# Reshaping a minibinder against a DUF3783 protein

How can a small protein cover greasy side chains while satisfying the charges and hydrogen-bonding groups beside them? This site on a DUF3783 domain-containing protein from Clostridiaceae combines a hydrophobic strand, a threonine-bearing loop and helices rich in charged residues. All structures and binding effects here are computed, not measured, and may be mistaken.

Target sequence: MNNNKVMLIYGFHIGEIAKLDKLIEAKEIPGYKKISSEMSKMKISSILEGYKFEIYNGNLPKEKLVVFNNFNDVEINVAIKCLKEISKGIIMAVVTPTSIDWTFEYLLEHLIEERQWYKDNNPTK

Starting 80-residue binder: DEEEEFRRVRREAYRIVRRALRRGLSDDEIREELYEFRREATAGLEDLIEEYEEDGNPPFPYEGEFHAALLEAREARRRQ

The two are predicted to dock like this:
């Protein structure tokens, strides 16, 4: 398990990242690592360890994604509030013992499918 | 400790899916039962769930565990 407190962020624009930097400092939450579609075939574990491969063209969906690693519940709650001030439609998840072994592409596609399923089936009704 | 909690959640999700498969439930019905368990398993994350679900997203953090449990249970069923 990677014990580094970091959130992986994808699909954010430079102005949004600048706002995030200010909020991270002001709220004293853990920082981030930017990821890109070039990392699509990398395992989450490899991305967290700092490996950098430019393997593939960036054909991933144009979504905003944040994946929290080793954040506690207070840190996640504060981070969510900060992120919602910056943008809407952010897909959020945590790194788990299962998902850490997934590729970035697999994780993102899974989360998009789950969002669509919940929208189509309205289980919260 | 935390890793053990994720493993426990994955095992319980697996049991839920296996029971649902024996009952002949559809894929959508199985996912609905997993959704109810997911909400129970994340009840201690109330603030996260409320804000995140208001944007139309499913609750987290157990996404990987529930997905893996579903795939594993379906694979075990296919081998019967």
């Amino acid at each position: 398990m990677n014990n580094n407190k970091v959130m992986l962020i994808y699909g954010f624009h430079i102005g949004e990242i600048a706002k995030l930097d200010k909020l991270i400092e002001a709220k004293e939450i853990p920082g981030y690592k930017k990821i890109s579609s070039e990392m699509s075939k990398m395992k989450i574990s490899s991305i967290l360890e700092g490996y950098k491969f430019e393997i593939y063209n960036g054909n991933l969906p144009k979504e905003k994604l944040v994946v929290f690693n080793n954040f506690n519940d207070v840190e996640i709650n504060v981070a969510i509030k900060c992120l919602k001030e910056i943008s809407k439609g952010i897909i959020m998840a945590v790194v788990t013992p299962t998902s850490i072994d997934w590729t970035f592409e697999y994780l993102l596609e899974h989360l998009i499918e789950e969002r669509q399923w919940y929208k189509d089936n309205n289980p919260t009704k | 400790d935390e890793e053990e909690e994720f493993r426990r959640v994955r095992r319980e999700a697996y049991r839920i899916v296996r029971r649902a498969l024996r009952r002949g439930l559809s894929d959508d019905e199985i996912r609905e039962e997993l959704y109810e368990f997911r909400r129970e398993a994340t009840a201690g994350l109330e603030d996260l769930i409320e804000e995140y679900e208001e944007d139309g997203n499913p609750p987290f953090p157990y996404e990987g565990e529930f997905h893996a449990a579903l795939l594993e249970a379906r694979e075990a069923r296919r081998r019967q």

Substitutions always refer to the binder. Each variant is built on and compared with the running best, initially the starting design.

## Glu32Leu/Phe60Gln/Gly64Pro

Q: What's the binding verdict on Glu32Leu/Phe60Gln/Gly64Pro?

A: Favorable: predicted binding is stronger, and this becomes the running best. Leu32 keeps glutamate's contact with target Trp117 and adds Pro123. Position 60 leaves the target's hydrophobic patch around Ile76, Ile80 and Val94 for Leu111 and Glu114. Pro64 rests against target Thr96, Thr98, Ser99 and Trp102, which glycine only grazes. Its ring may fill space and stiffen the backbone, but no substitution can be credited separately.

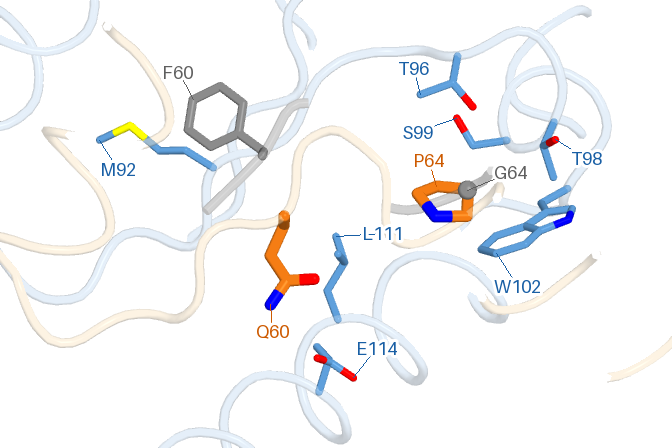
Phe60Gln and Gly64Pro near target Thr96, Trp102, Leu111 and Glu114, with old side chains gray, new ones orange and target residues blue. In every panel, a dashed line is a polar contact in that particular model; the description keeps to bonds found in a majority of the models.

## Glu63Ser/Pro64Leu

Q: Would Glu63Ser/Pro64Leu be a step backward?

A: Yes, predicted binding worsens sharply. Ser63 trades a hydrogen bond with target His110 for one with Glu114. Leu64 reaches target Trp102 and Leu107 but leaves the threonine loop, and the binder shifts. Either lost anchor could be responsible.

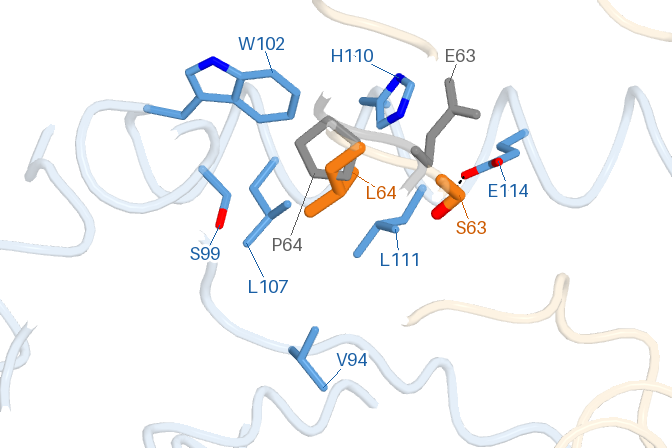
Pro64Leu and Glu63Ser beside target Trp102, Leu107, His110 and Glu114.

## Arg31Ser/Tyr52Phe/Pro64Glu

Q: How does Arg31Ser/Tyr52Phe/Pro64Glu alter recognition of the target?

A: Predicted recognition is far worse, with no reliable binding arrangement. The variant removes Arg31's salt bridge to target Glu114 and the Tyr52 hydroxyl that probably bonds to target Met92's backbone. It also puts a charge where Pro64 meets target Trp102. These costs cannot be separated.

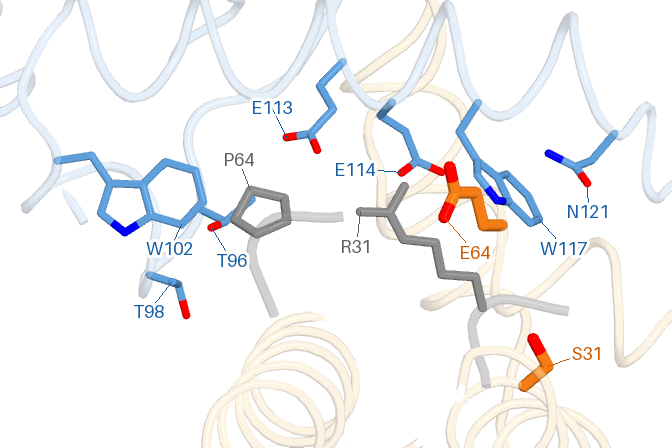
Pro64Glu and Arg31Ser overlaid on the earlier pose, near target Thr98, Trp102, Glu114 and Trp117.

## Asp1Met

Q: Should Asp1Met go into affinity maturation?

A: Optional; predicted binding seems unaffected, and the running best stays. Aspartate has no stable partner, while methionine only brushes target Asn70 through Asp73 and Ile76, perhaps too loosely to matter.

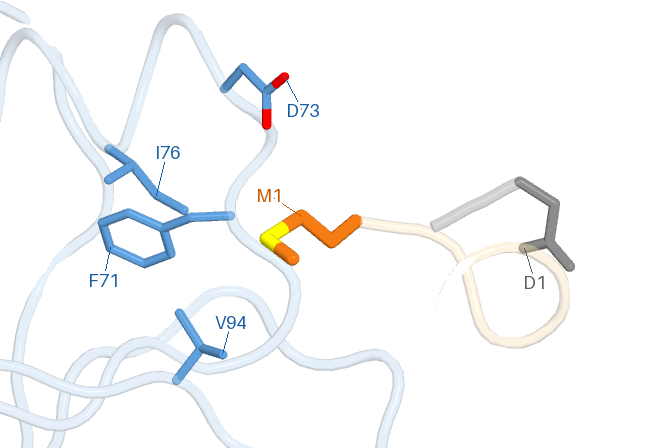
Asp1Met near target Phe71, Asp73, Ile76 and Val94, with the old binder overlaid on the new pose.

## Arg10Met

Q: Does Arg10Met enhance binding?

A: No, it greatly reduces predicted binding, and the binder cannot be placed reliably. Arg10 hydrogen-bonds to target Thr98. Methionine retains much of arginine's length but neither its charge nor its donor groups, suggesting that polar chemistry matters here.

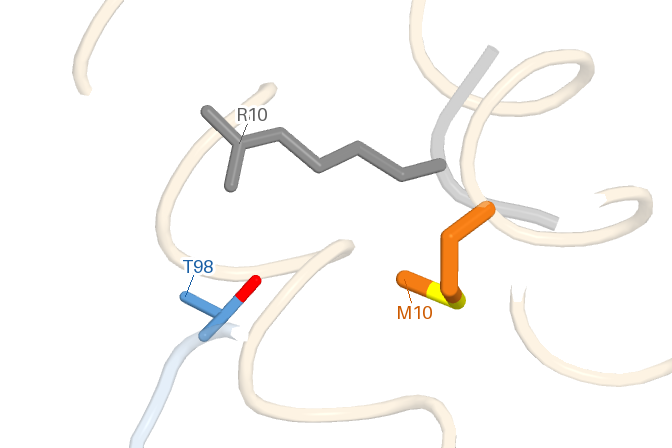
Arg10Met overlaid on the earlier pose beside target Thr98.

## Phe6Pro/Ala68Tyr

Q: Does Phe6Pro/Ala68Tyr bind less or more avidly than the running best?

A: Far less avidly, by prediction, with no dependable complex. Proline removes the aromatic ring lying against target Thr96 and Pro97 and may disrupt the binder's first helix. Tyrosine adds bulk where Ala68 skims target Thr98. Either could do the damage.

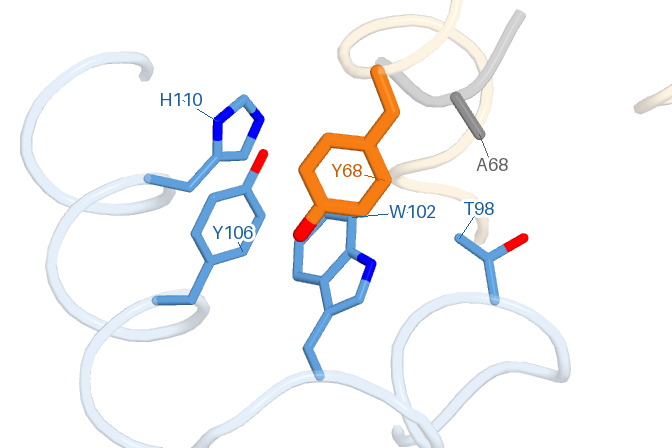
Ala68Tyr overlaid on the earlier pose near target Thr98, Trp102, Tyr106 and His110.

## Ala68Val/Leu71His

Q: What's the verdict on Ala68Val/Leu71His?

A: Unfavorable: weaker predicted binding. In the binder's fourth helix, Val68 keeps alanine's glancing contact with target Thr98 and brushes Trp102. His71 loses leucine's light touch on target Tyr106, and binder His67 also slips off that ring, which may loosen this edge.

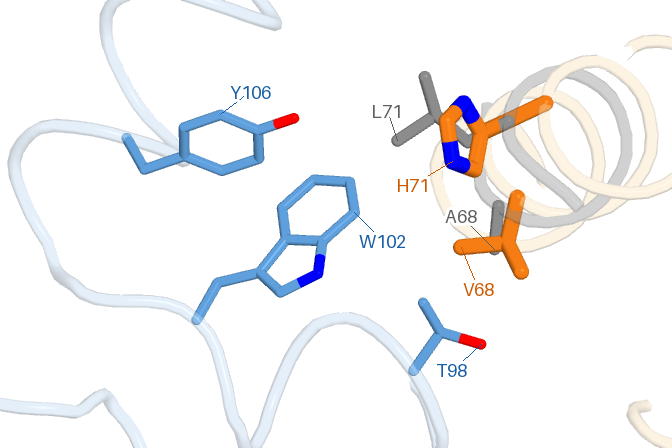
Ala68Val and Leu71His near target Thr98, Trp102 and Tyr106.

## Asn57Asp

Q: Would Asn57Asp set this binder back?

A: Yes, predicted binding falls steeply and the placement becomes uncertain. Asn57, in a binder loop, only lightly meets target Ile90 and Arg115, so its contacts hardly explain the loss. Aspartate has a similar shape but is charged and lacks the amide donor, which the nearby target backbone may need.

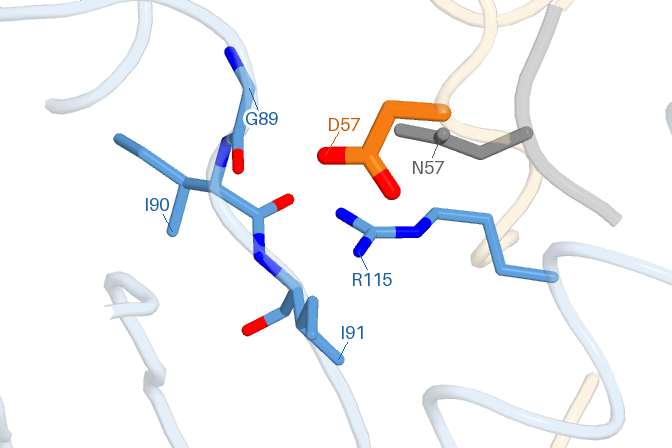
Asn57Asp beside target Gly89, Ile90, Ile91 and Arg115.

## Pro61Leu

Q: How does Pro61Leu affect recognition?

A: Predicted recognition improves, making this the running best. Both residues merely graze target Val94 and Thr96, so direct contact explains little. Elsewhere, binder Phe6, Leu45 and Asn57 gain contacts with target Val94, Asp73 and Arg115, respectively, although binder Tyr52 loses its bond to target Met92. Replacing proline may let the loop settle differently.

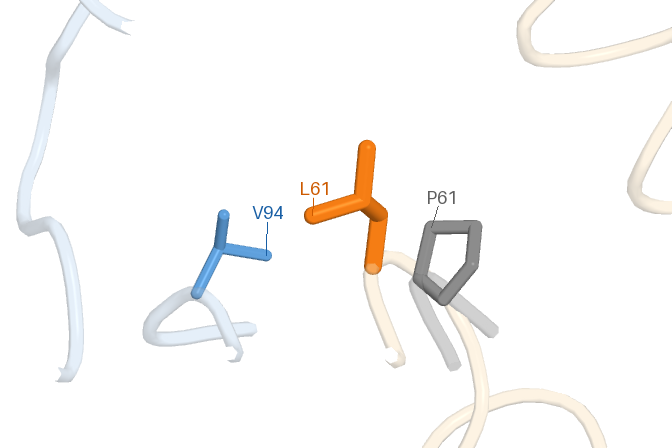
Pro61Leu beside target Val94.

## Pro64Phe

Q: Does Pro64Phe belong in affinity maturation?

A: No; it seems to undermine predicted binding. Phenylalanine leaves target Thr96 and reaches Ala93, Leu107, His110 and Leu111, while binder Gln60 loses its backbone hydrogen bond with target Met92. The larger ring may wedge the neighboring loop away despite touching more surface.

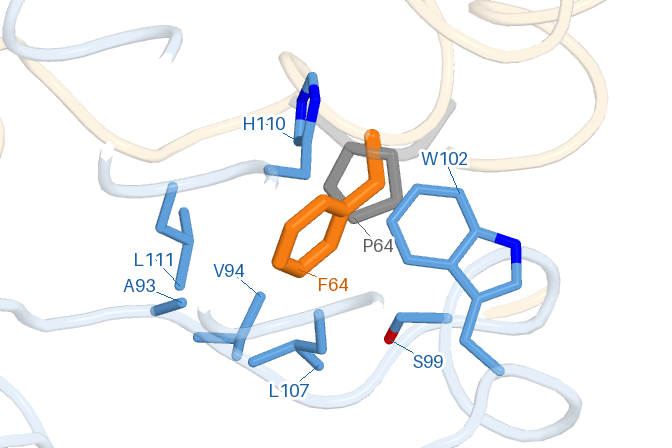
Pro64Phe among target Ala93, Trp102, Leu107, His110 and Leu111.

## Glu51Ser/Pro59Glu/Glu63Ile

Q: Does Glu51Ser/Pro59Glu/Glu63Ile enhance binding?

A: No, predicted binding is much reduced, and the binder shifts. Ser51 gives up the salt bridge to target Lys84, position 59 moves from target Ile80 to Ile91, and Ile63 loses the hydrogen bond to target His110. With so much altered together, the blame cannot be assigned.

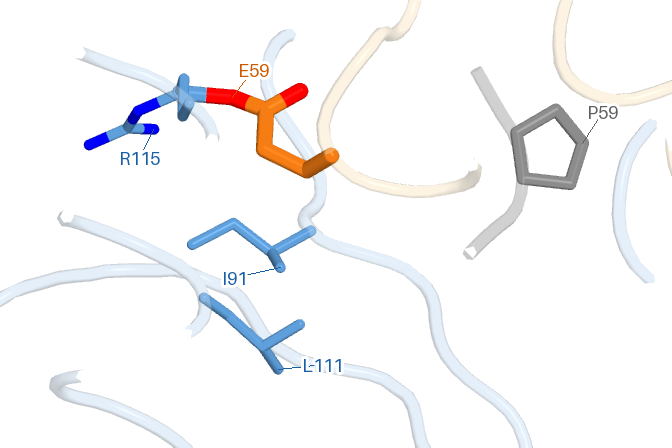
Pro59Glu near target Ile91, Leu111 and Arg115, with the old binder overlaid on the new pose.

## Tyr52Val/Gly56Asp

Q: Is the target bound less or more avidly with Tyr52Val/Gly56Asp?

A: Much less avidly in the prediction, which yields no trustworthy arrangement. Valine probably cannot match Tyr52's reach to target Ile80 and Lys84. Gly56 lies near target Arg115 and Lys119, which might welcome aspartate, but losing glycine could strain the binder loop.

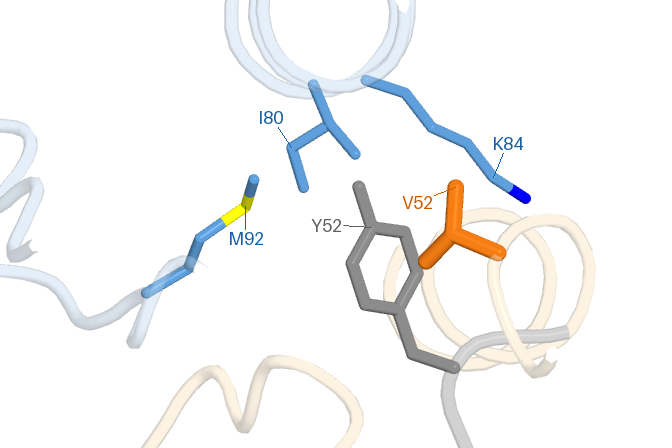
Tyr52Val overlaid on the earlier pose near target Ile80, Lys84 and Met92.

## Glu51Gly/Leu61Gln

Q: What's the binding verdict on Glu51Gly/Leu61Gln?

A: Unfavorable: computed binding weakens. Glycine forfeits the salt bridge to target Lys84 and may destabilize the binder's third helix. Gln61 contacts target Val94 more than leucine does, but brings a polar amide to a hydrophobic surface. Both could contribute.

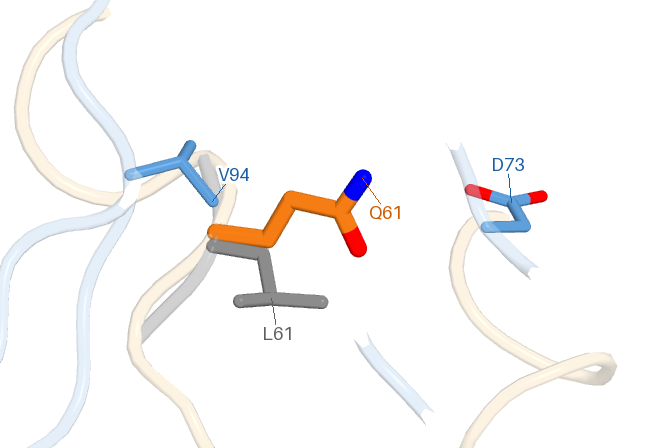
Leu61Gln near target Asp73 and Val94.

## Asp1Met/Leu48Ala

Q: Would Asp1Met/Leu48Ala be a step backward?

A: No, a predicted step forward, and both substitutions join the running best. Unlike aspartate, binder Met1 forms a backbone hydrogen bond with target Phe71 and nestles against Ile76 and Val94. Ala48 keeps leucine's contacts with target Asn77 and Ile80 and adds Lys81, while binder Tyr52 bonds to target Lys84's backbone.

The smaller side chain may let the helices approach more closely. Asp1Met alone is neutral in an earlier background, which points toward Ala48 or cooperation without isolating either.

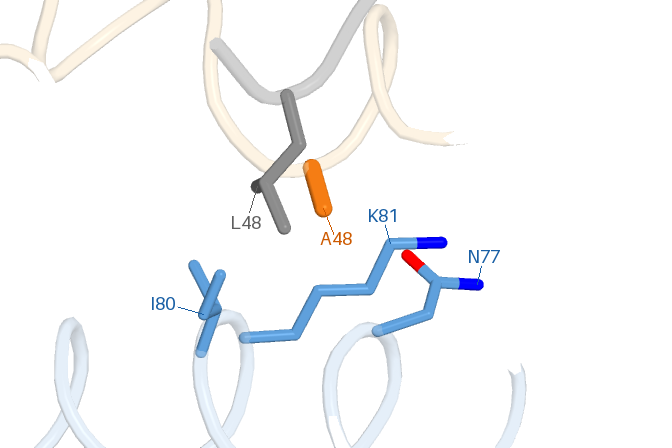
Leu48Ala beside target Asn77, Ile80 and Lys81.

## Phe6Val/Ile49Val

Q: How does Phe6Val/Ile49Val change recognition?

A: Modelled recognition worsens greatly. Val6 still meets target Thr96 and Pro97 but no longer reaches Val94, and Val49 loses a faint contact with target Ile80. Binder Pro64 also leaves target Thr96. The shorter side chains may leave the interface underfilled.

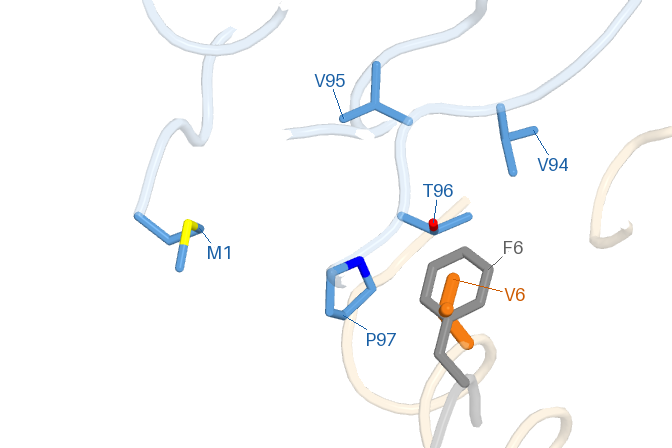
Phe6Val near target Met1, Val94, Thr96 and Pro97.

## Arg39Tyr

Q: Should Arg39Tyr enter affinity maturation?

A: No; it is expected to weaken binding. Neither residue steadily touches the target, so any explanation is indirect. Binder Leu45, Ala48 and Tyr52 lose contacts with target Asn77, Lys81 and Ile80, respectively, possibly through a change within the binder's fold.

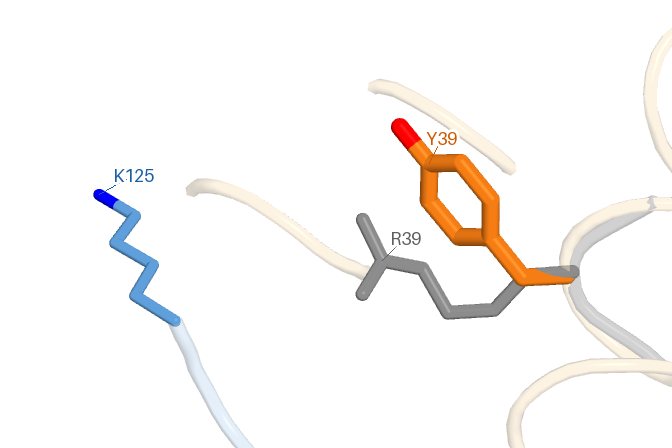
Arg39Tyr with target Lys125.

## Gln60Arg/Glu63Asp

Q: Does Gln60Arg/Glu63Asp strengthen binding?

A: No, predicted binding drops substantially. Arg60 preserves glutamine's hydrogen bonds to the backbones of target Met92 and Leu111 but brings positive charge against Arg115. The shorter Asp63 loses target His110 while remaining near negatively charged Glu114. Repulsion and lost reach are both plausible causes.

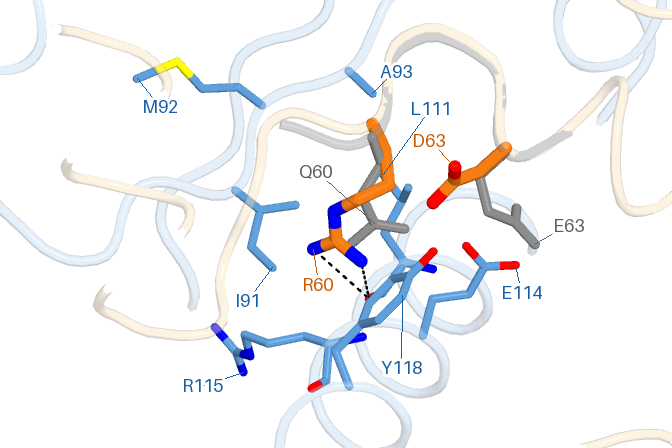
Gln60Arg and Glu63Asp near target Met92, Leu111, Glu114 and Arg115.

## Leu61Trp

Q: Does Leu61Trp bind less or more avidly than the running best?

A: Far less avidly, as modelled. Where leucine skims the target strand, tryptophan presses into target Phe68, Ile76, Ile80, Ala93 and Val94. Binder Met1, Leu45 and Tyr52 lose contacts with target Ile76, Asn77 and Ile80, respectively, suggesting that the bulky ring displaces its neighbors.

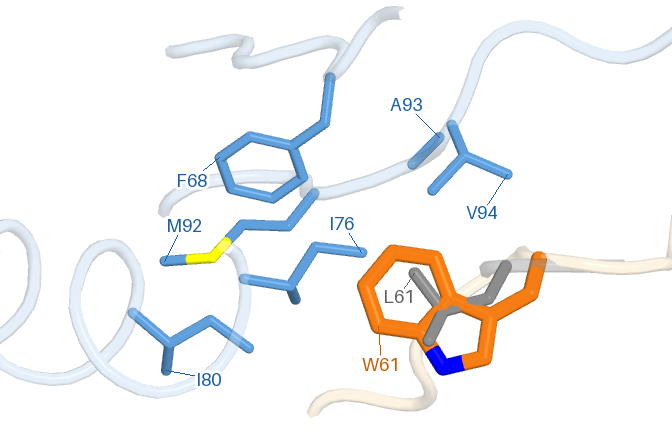
Leu61Trp among target Phe68, Ile76, Ile80 and Val94.

## Glu54Gln

Q: What's the verdict on Glu54Gln?

A: Indifferent: no real change in predicted binding, so it is not carried forward. Neither side chain has a lasting target contact, and this charge on the binder's third helix appears dispensable.

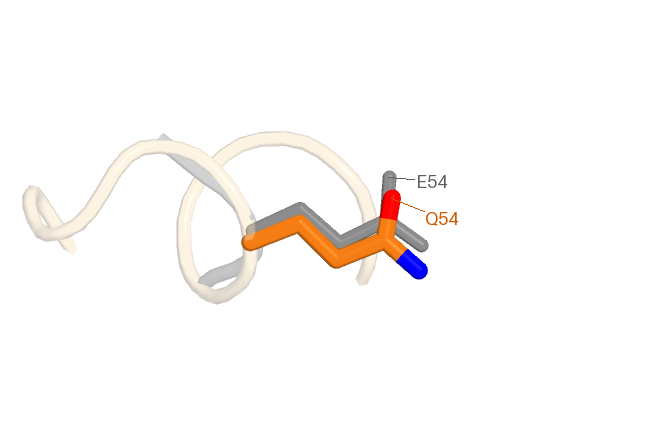
Glu54Gln, with no target residue close enough to draw.

## What this target wants from a binder

The best design carries Asp1Met/Glu32Leu/Leu48Ala/Phe60Gln/Pro61Leu/Gly64Pro. Its predicted binding is far better than the starting design's, and its interface is modelled with confidence.

Its sequence: MEEEEFRRVRREAYRIVRRALRRGLSDDEIRLELYEFRREATAGLEDAIEEYEEDGNPPQLYEPEFHAALLEAREARRRQ

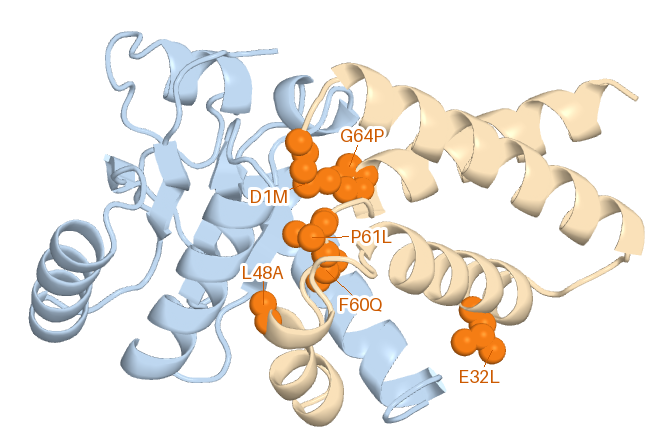
The whole final complex, with the target pale blue, the binder pale orange and side chains that differ from the start as orange spheres.

At the target's Thr96 to Trp102 stretch, the predictions favor a binder with aromatic Phe6, hydrogen-bonding Arg10 and compact Pro64. Along the target helix bearing Ile80 and Lys84, they favor small Ala48, acidic Glu51 and aromatic Tyr52. Several of these preferences rest on combined substitutions and remain tentative.

Around the target strand, the favored binder offers neutral amides at Asn57 and Gln60, a medium-sized hydrophobic Leu61 and a terminal Met1 lying against target Val94. Binder Glu63 reaches target His110, while binder Arg31 and Leu32 cover target Trp117.

The predictions argue against large aromatics at binder positions 61 and 64, a negative charge at 57, and stripping away polar anchors. They also warn against assuming that a residue without target contacts, such as binder Arg39, is free to change. A favored side chain fits its own spot while leaving its neighbors' contacts intact.